# Mutating a nanobody against a DUF192 protein

The target, a DUF192 domain-containing protein from Actinomycetota: MGSRVDGRGVLAGVADGVPVEVAASYRARTRGLLGRDGIAGALLLTPASGVHTFGMRFAIDVAYLDREFRVLAVRTMRPGRLGRPRVRARHVLEAEAGAMARWGLRPGVRVEVRAEGS

The starting nanobody binder: EVQLVESGGGVVQPGGSLRLSCAASGFTFSDYVMAWYRQAAGIERELIASIIWLGITYYVDSVKGRFTISRDNSENTMYLQMNSLRAEDTGLYYCARIDLHEGYRIYWGQGTLVTVSS

Modelled complex:
């Protein structure tokens, strides 16, 4: 099966320079931010078309991204929620609640994620 | 192919108990959000409990403390223990697999009927 490997990267574009953790494996994508009390940068779930916050200990901001990393929607999600379907979503970015507004992430914005190889 | 088969529904008096089972096949059970939904007459299906990797659970307030979701990954089976049943718990109970990674999709079982009546 594929060569998807968890790793790290840096956001480019509107949220330039924000460190990002890349969750590409099945286990990393299903784990998400479970077990944590917060996150300083961002977590990228790739591929992902949806998100849940079951078992989360804090609220998060979620950006749904299309195949070209264009923001489709940004939502703040409290714990214990299942996100709505986004037909075009191919990636999901997560961050602390409020962070995406501070970074200027909003529908229509394109971001680049530069993964750090291992 | 994905198959979800519920069992264990029936008629019970208020205050009684039932245990529902969901036998799953055609996929690696631990990779997905698994959930129970219920549908009362005139109401949309509602999520009532979910279970994710490592056994972390979520319950809506109306069933918290009365219902227990669990799973046996070696048997690909999810359970819902329902205690202290009330008339408002009457409805069709559906097992669900929620896909969030390769497109947003919910796979449903046939449903099993629970009737709580005196």
């Amino acid at each position: 099966m594929g060569s998807r490997v968890d790793g790290r990267g840096v956001l480019a574009g509107v949220a330039d320079g924000v460190p990002v953790e890349v969750a590409a494996s099945y286990r990393a994508r299903t784990r998400g931010l479970l077990g944590r009390d917060g996150i300083a940068g961002a977590l990228l779930l790739t591929p992902a078309s949806g998100v849940h916050t079951f078992g989360m200990r804090f609220a998060i901001d979620v950006a749904y991204l299309d195949r070209e990393f264009r923001v489709l929607a940004v939502r703040t999600m409290r714990p214990g929620r299942l996100g709505r379907p986004r037909v075009r979503a191919r990636h999901v970015l997560e961050a602390e609640a409020g962070a995406m507004a501070r970074w200027g992430l909003r529908p229509g914005v394109r971001v680049e994620v530069r993964a750090e190889g291992s | 192919e994905v198959q979800l088969v519920e069992s264990g529904g029936g008629v019970v008096q208020p205050g009684g108990s039932l245990r529902l089972s969901c036998a799953a096949s055609g996929f690696t059970f631990s990779d997905y959000v698994m959930a129970w939904y219920r549908q009362a007459a005139g109401i949309e299906r509602e999520l009532i409990a979910s279970i994710i990797w490592l056994g972390i659970t979520y319950y809506v307030d109306s069933v918290k403390g009365r219902f227990t979701i669990s799973r046996d990954n070696s048997e690909n089976t999810m359970y819902l223990q329902m205690n202290s049943l009330r008339a408002e718990d009457t409805g069709l109970y559906y097992c669900a697999r929620i896909d969030l990674h390769e497109g947003y999709r919910i796979y449903w079982g046939q449903g099993t009927l629970v009737t709580v009546s005196s």

The target site combines a helical stretch, including Tyr26, Arg29, Thr30 and Arg31, with loops carrying Leu34, Pro47 to Gly55, and Gly80 to Pro85. The binder meets it mainly through its three variable loops, CDR1, CDR2 and CDR3. Numbering is sequential along each chain and follows no antibody scheme.

Nothing here is measured: structures and effects on binding are a prediction model's presumably reasonable guesses. Each candidate is made from, and compared with, the best so far, called the working design.

## Y104K

Binder Tyr104, in CDR3, lies against target Ser49, Gly50, Arg84 and Pro85 and hydrogen-bonds to the Gly83 backbone. With lysine there, predicted affinity falls sharply, so tyrosine stays. No reliable bound arrangement emerges. A flexible cation is probably a poor substitute for a flat ring against these loops.

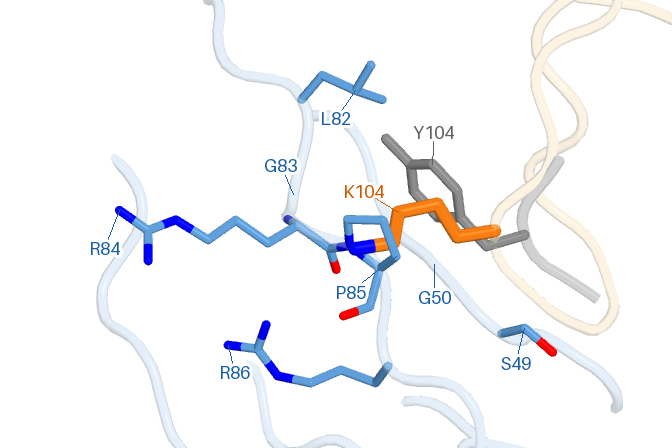
Y104K overlaid on the earlier pose near target Gly83 and Arg84, with the old side chain gray, the new orange and the target blue. The close-ups each come from a single predicted structure, whose polar contacts are dashed; the discussion ignores those that don't recur across predictions.

## I52N and G103H

Binder Ile52, in CDR2, touches target Leu34, while the backbone of Gly103, in CDR3, hydrogen-bonds to target Ser49. The pair causes a large fall in predicted affinity and is dropped. The binder's placement is uncertain; lost hydrophobic contact or crowding at the former glycine could be responsible.

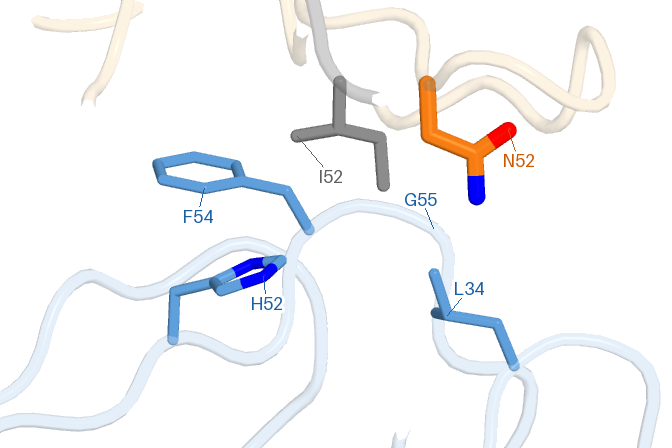
I52N beside target Leu34 and Phe54.

## H101F

In CDR3, His101 rests on Arg29 and Thr30 of the target helix. Predicted affinity rises with phenylalanine, which joins the working design. Its ring keeps both contacts and adds target Tyr26 and Ala48, suggesting that a larger, less polar face fits better. Elsewhere, binder Leu54 reaches target Arg31, while binder Tyr58 loses its hydrogen bond to target Gly80.

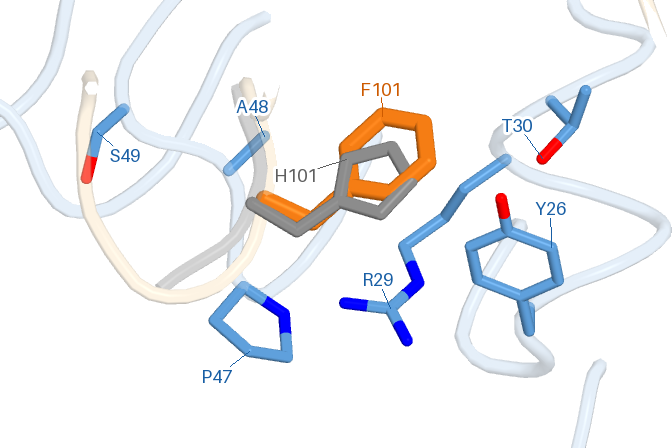
H101F among target Tyr26, Arg29, Thr30 and Ala48.

## L100Y and G103Y

Leu100, in CDR3, pairs its backbone with target Ser49 and Gly50 and nestles against Gly50, Val51, His52 and Leu82. Binder Gly103 also bonds to target Ser49. When both become tyrosine, predicted affinity falls steeply, and neither is kept. There is no dependable complex to inspect, but two bulky rings may crowd this close backbone approach.

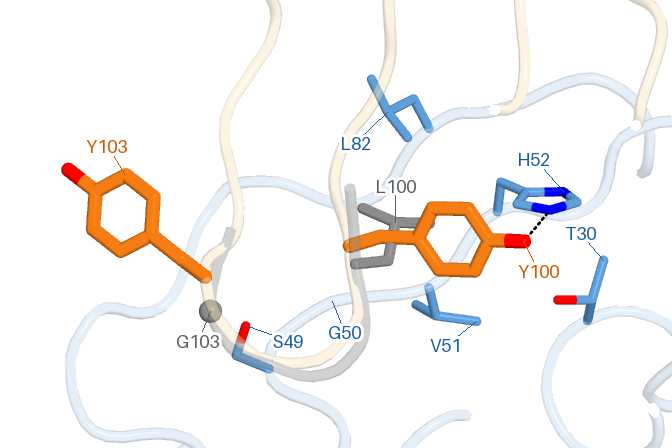
L100Y and G103Y near target Ser49, Gly50 and Leu82.

## I56K

Ile56, in CDR2, contacts target Leu34. Lysine leaves predicted affinity about level and is not adopted. It finds no steady partner, and binder Trp53 and Leu54 lose contact with target Arg27 and Arg31, respectively. These contacts apparently contribute little.

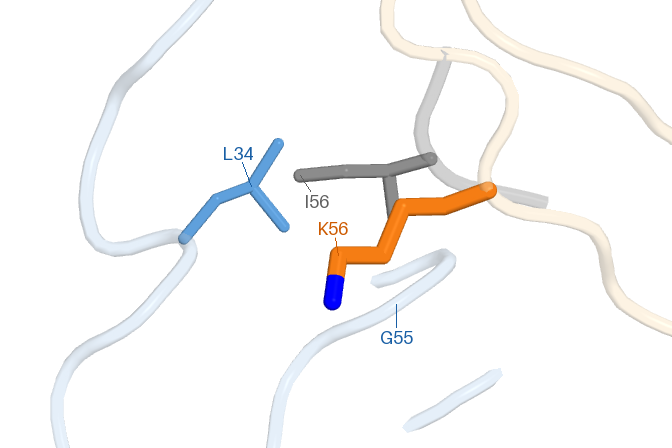
I56K near target Leu34 and Gly55.

## E102D

Glu102, in CDR3, forms salt bridges with target Arg4 and Arg29. Shortening it to aspartate makes little difference to predicted affinity, so glutamate remains. Both bridges survive, and binder Phe101 gains a backbone hydrogen bond with target Ala48. Either acid seems able to reach the flexible arginines.

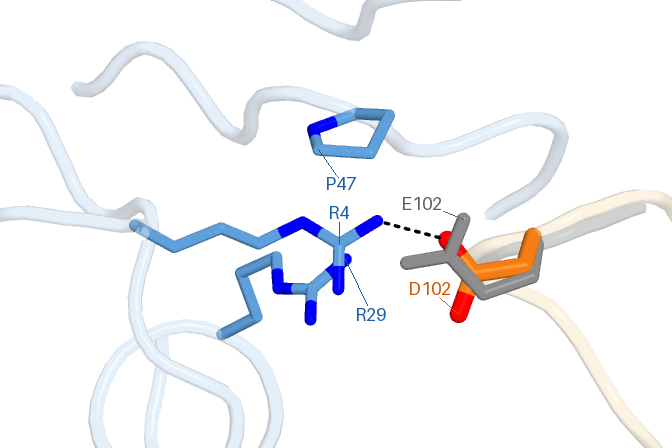
E102D with target Arg4, Arg29 and Pro47.

## D31Y

Asp31, in CDR1, hydrogen-bonds through its backbone to target Tyr26. Predicted affinity holds steady with tyrosine, and the working design keeps aspartate. The bond persists, as expected when it needs no particular side chain. The backbone bond between binder Phe101 and target Ala48 appears here too.

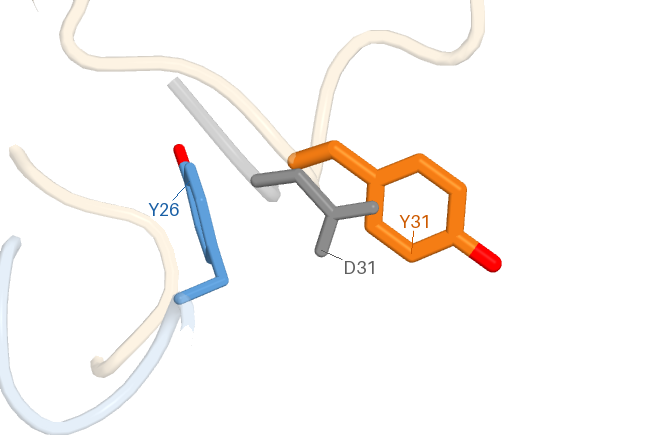
D31Y beside target Tyr26.

## W53A and I56A

In CDR2, Trp53 leans on target Arg27 and Thr30, and Ile56 on target Leu34. Trimming both to alanine raises predicted affinity, and both mutations carry forward. Ala53 only grazes target Thr30, and Ala56 target Gly55. However, binder Ile52 now packs against target Leu34 and Phe54, and binder Phe101 gains the backbone bond with target Ala48. Less bulk may let neighbors settle, though neither mutation can be credited alone.

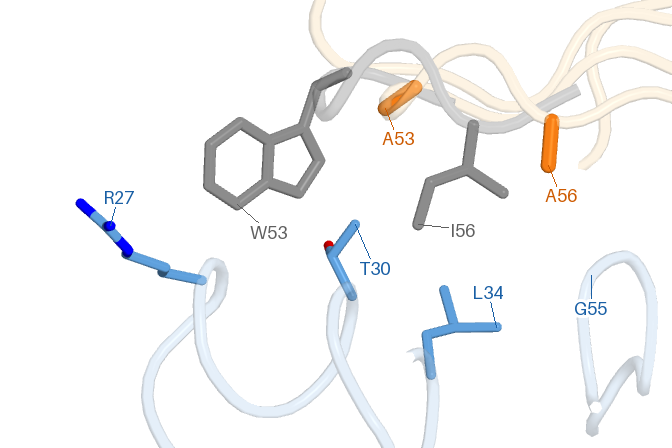
W53A and I56A near target Arg27, Thr30, Leu34 and Gly55.

## L100A and Y104E

Binder Leu100 sits against target Gly50 to His52 and Leu82, while binder Tyr104 spans the target's Ser49 and Gly83 loops. Predicted affinity falls heavily with alanine and glutamate, and the candidate is set aside. No convincing complex forms in the model, perhaps because two packing surfaces disappear together.

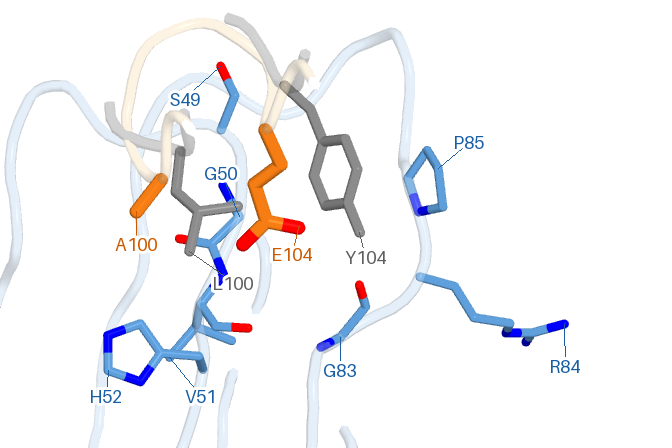
L100A and Y104E overlaid on the earlier pose near target Gly50, His52 and Arg84.

## Y104N

This mutation changes only binder Tyr104, which covers target Ser49, Gly50 and Gly83 to Pro85. The result is a large fall in predicted affinity, so tyrosine is retained. The binding geometry is unresolved. Asparagine can form hydrogen bonds, but probably lacks the reach and surface to join both loops.

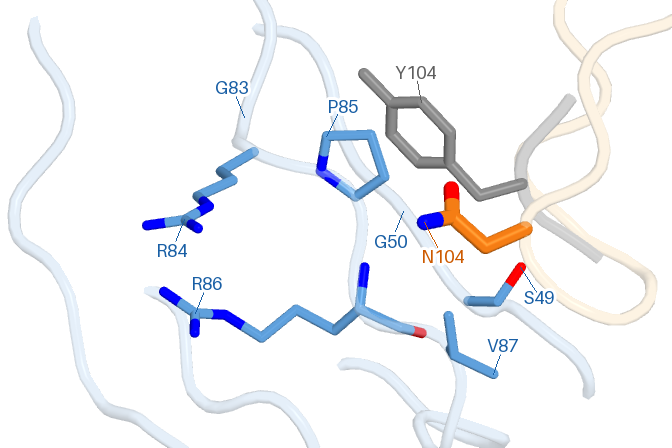
Y104N near target Ser49, Gly83 and Pro85.

## Y104M

Methionine next replaces binder Tyr104, with its ring packing and its hydrogen bond to target Gly83. Predicted affinity again falls sharply, and the mutation is discarded. Although the model offers no trustworthy contacts, the result suggests that hydrophobic bulk alone is insufficient here.

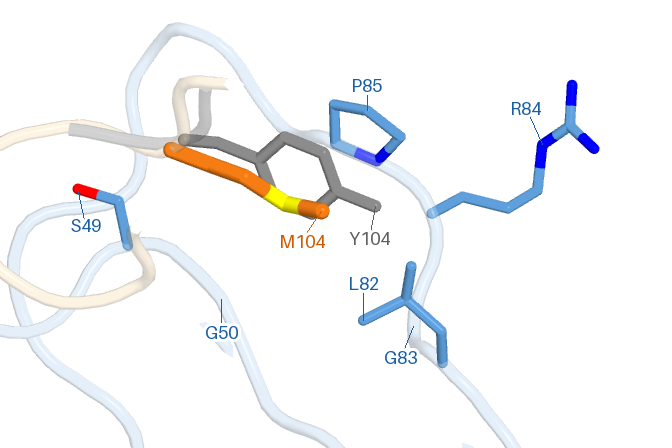
Y104M near target Gly50, Gly83 and Arg84.

## L100F and Y104I

Binder Leu100 and Tyr104 both touch target Gly50, with the leucine also against Leu82 and the tyrosine against Pro85. This candidate falls far below the working design in predicted affinity and does not replace it. Its placement is unreliable. Losing tyrosine could suffice, but the two effects are not separated.

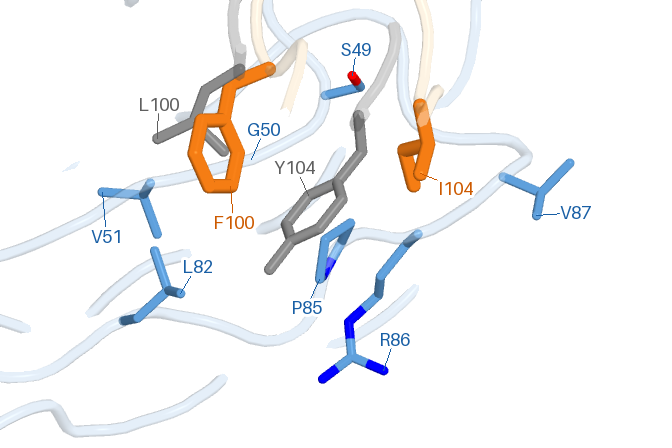
L100F and Y104I near target Gly50, Leu82 and Pro85.

## V33Y and L100F

Val33, in CDR1, touches target His52 and Phe54, and binder Leu100 shares that histidine. Making both aromatic brings a steep fall in predicted affinity, so neither change is kept. The model cannot settle on a complex; two larger rings may compete for room around target His52.

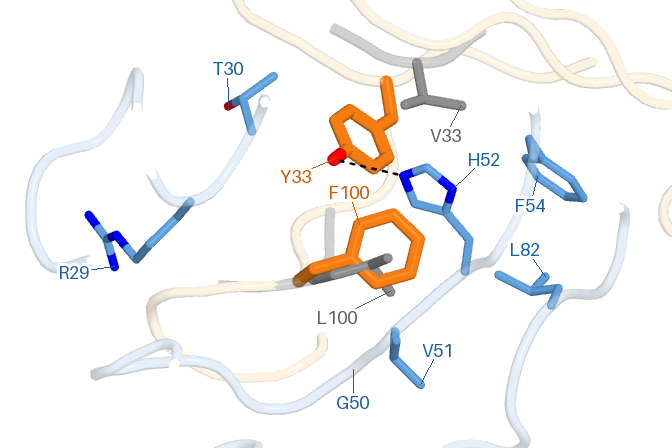
V33Y and L100F around target His52, Phe54 and Leu82.

## L100S

Serine replaces binder Leu100, whose contacts include target Val51, His52 and Leu82. Predicted affinity falls a long way, and leucine stays. No credible bound structure remains. Serine could in principle make the same backbone bonds, so leucine's nonpolar packing probably helps hold them in place.

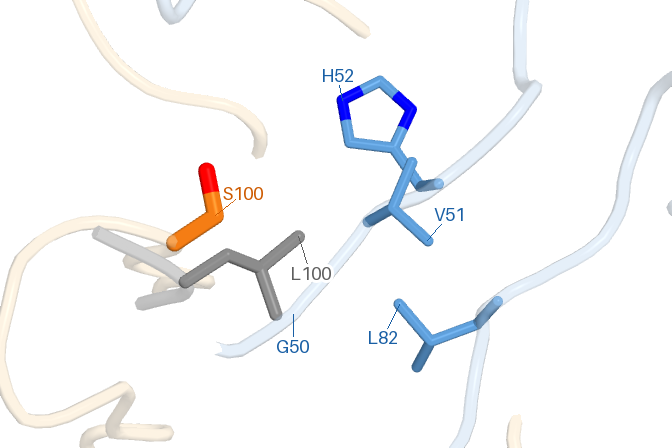
L100S beside target Val51, His52 and Leu82.

## L100F

Now phenylalanine alone replaces binder Leu100 against target Gly50, Val51, His52 and Leu82. Predicted affinity falls, though less than with serine, and the working design stands. The ring keeps those contacts and the backbone bonds survive, but binder Tyr104 loses its bond to target Gly83 and its contact with Arg84. The extra bulk seems to disturb a neighbor.

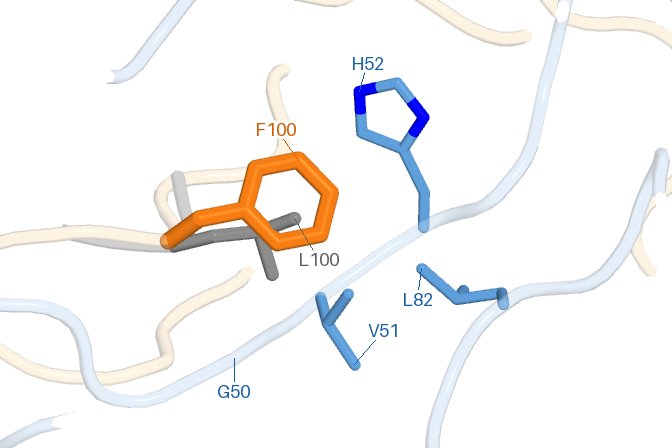
L100F against target Gly50, Val51, His52 and Leu82.

## V33L

Binder Val33, in contact with target His52 and Phe54, gains one carbon to become leucine. Predicted affinity rises substantially, and Leu33 enters the working design. Its partners are unchanged, so the contacts alone do not explain the gain. The longer side chain may fill the space beside the two rings more snugly.

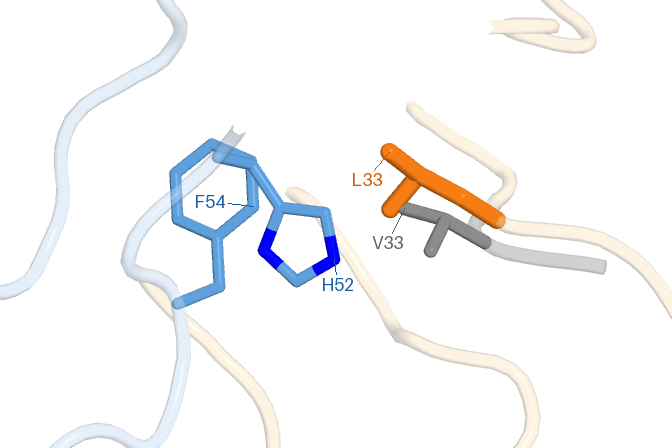
V33L against target His52 and Phe54.

## L33I and Y104P

Binder Leu33 meets target His52 and Phe54, while binder Tyr104 links the target's Ser49 and Gly83 loops. With isoleucine and proline, predicted affinity falls drastically, and both are rejected. The binder has no well-defined placement. Proline removes the aromatic ring and constrains the backbone, which could mask any effect of isoleucine.

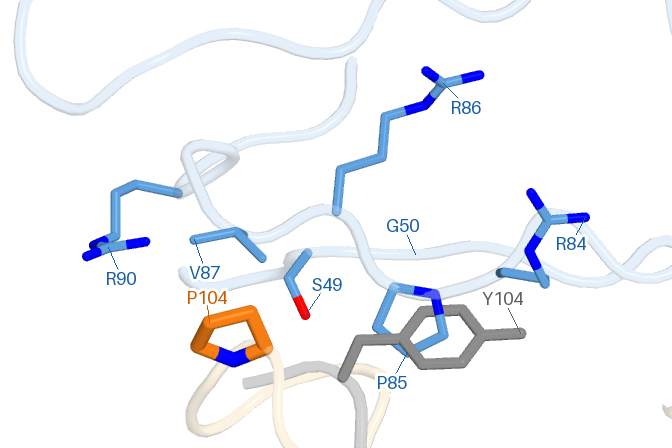
Y104P near target Ser49, Arg84 and Pro85.

## F29I and Y58S

Binder Phe29, in CDR1, has no steady target contact. Tyr58, in CDR2, touches target Phe54 and Gly80 and by now has recovered its hydrogen bond to the Gly80 backbone. Together the mutations raise predicted affinity, and both are kept. Ile29 still has no steady partner, and Ser58 retains only target Phe54. These contacts do not explain the rise, and neither mutation is tested alone.

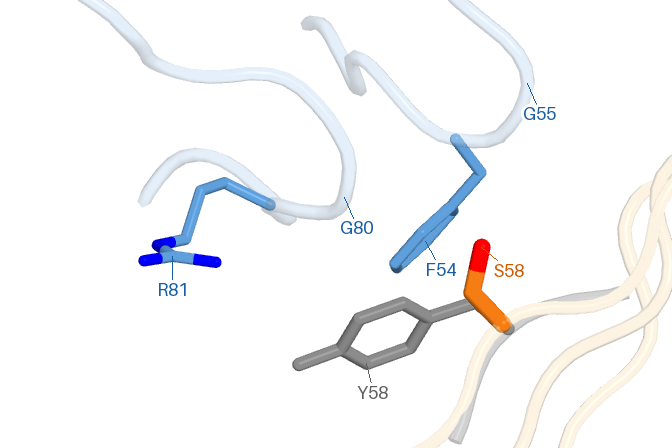
Y58S near target Phe54 and Gly80.

## L54V

Binder Leu54, in CDR2, lies against target Arg31 and Leu34. Predicted affinity is essentially unchanged with valine, so leucine remains. The shorter side chain only brushes both partners, suggesting that close packing here matters little.

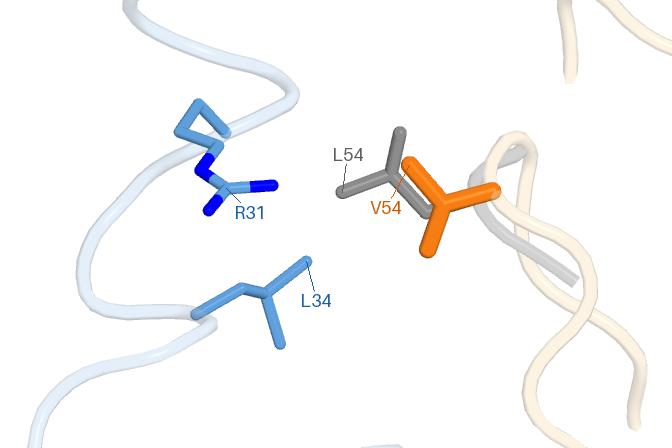
L54V beside target Arg31 and Leu34.

## The resulting design

The best design combines F29I, V33L, W53A, I56A, Y58S and H101F. Its interface is modelled with confidence, and its predicted affinity is far above that of the start.

Its sequence: EVQLVESGGGVVQPGGSLRLSCAASGFTISDYLMAWYRQAAGIERELIASIIALGATSYVDSVKGRFTISRDNSENTMYLQMNSLRAEDTGLYYCARIDLFEGYRIYWGQGTLVTVSS

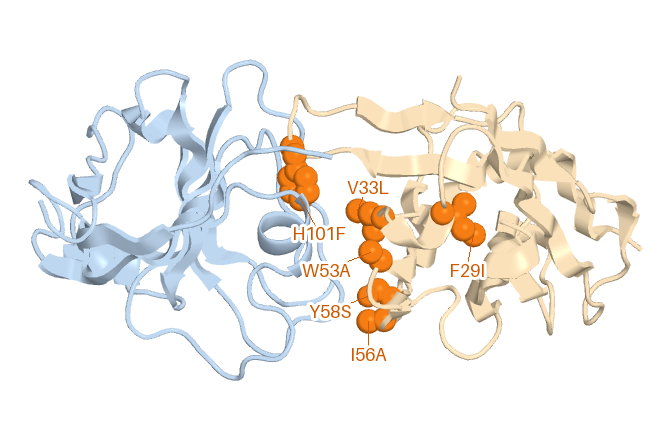
The whole final complex, with the target pale blue, the binder pale orange and side chains that differ from the start as orange spheres.

## What this target wants from a binder

The predictions favor a CDR3 whose backbone bonds to target Ala48, Ser49 and Gly50, supported by binder Leu100 and Tyr104. Position 100 appears to need a medium-sized hydrophobic side chain, since serine and, less severely, phenylalanine both lower predicted affinity. At 104, lysine, asparagine and methionine all fare poorly, though other aromatics are untested. Binder Gly103 is safest retained, although it is only ever changed alongside another residue.

Around this core, the model prefers phenylalanine at binder position 101, against the target helix, and leucine at 33, against target His52 and Phe54. Either acid serves at binder position 102, facing target Arg29.

In CDR2, the favored designs keep Ile52 against target Leu34 and Phe54 and carry small residues at 53, 56 and 58, on evidence from paired mutations. The predictions thus allow trimming in CDR2, but argue against shrinking or enlarging binder Leu100, or giving up the ring of Tyr104.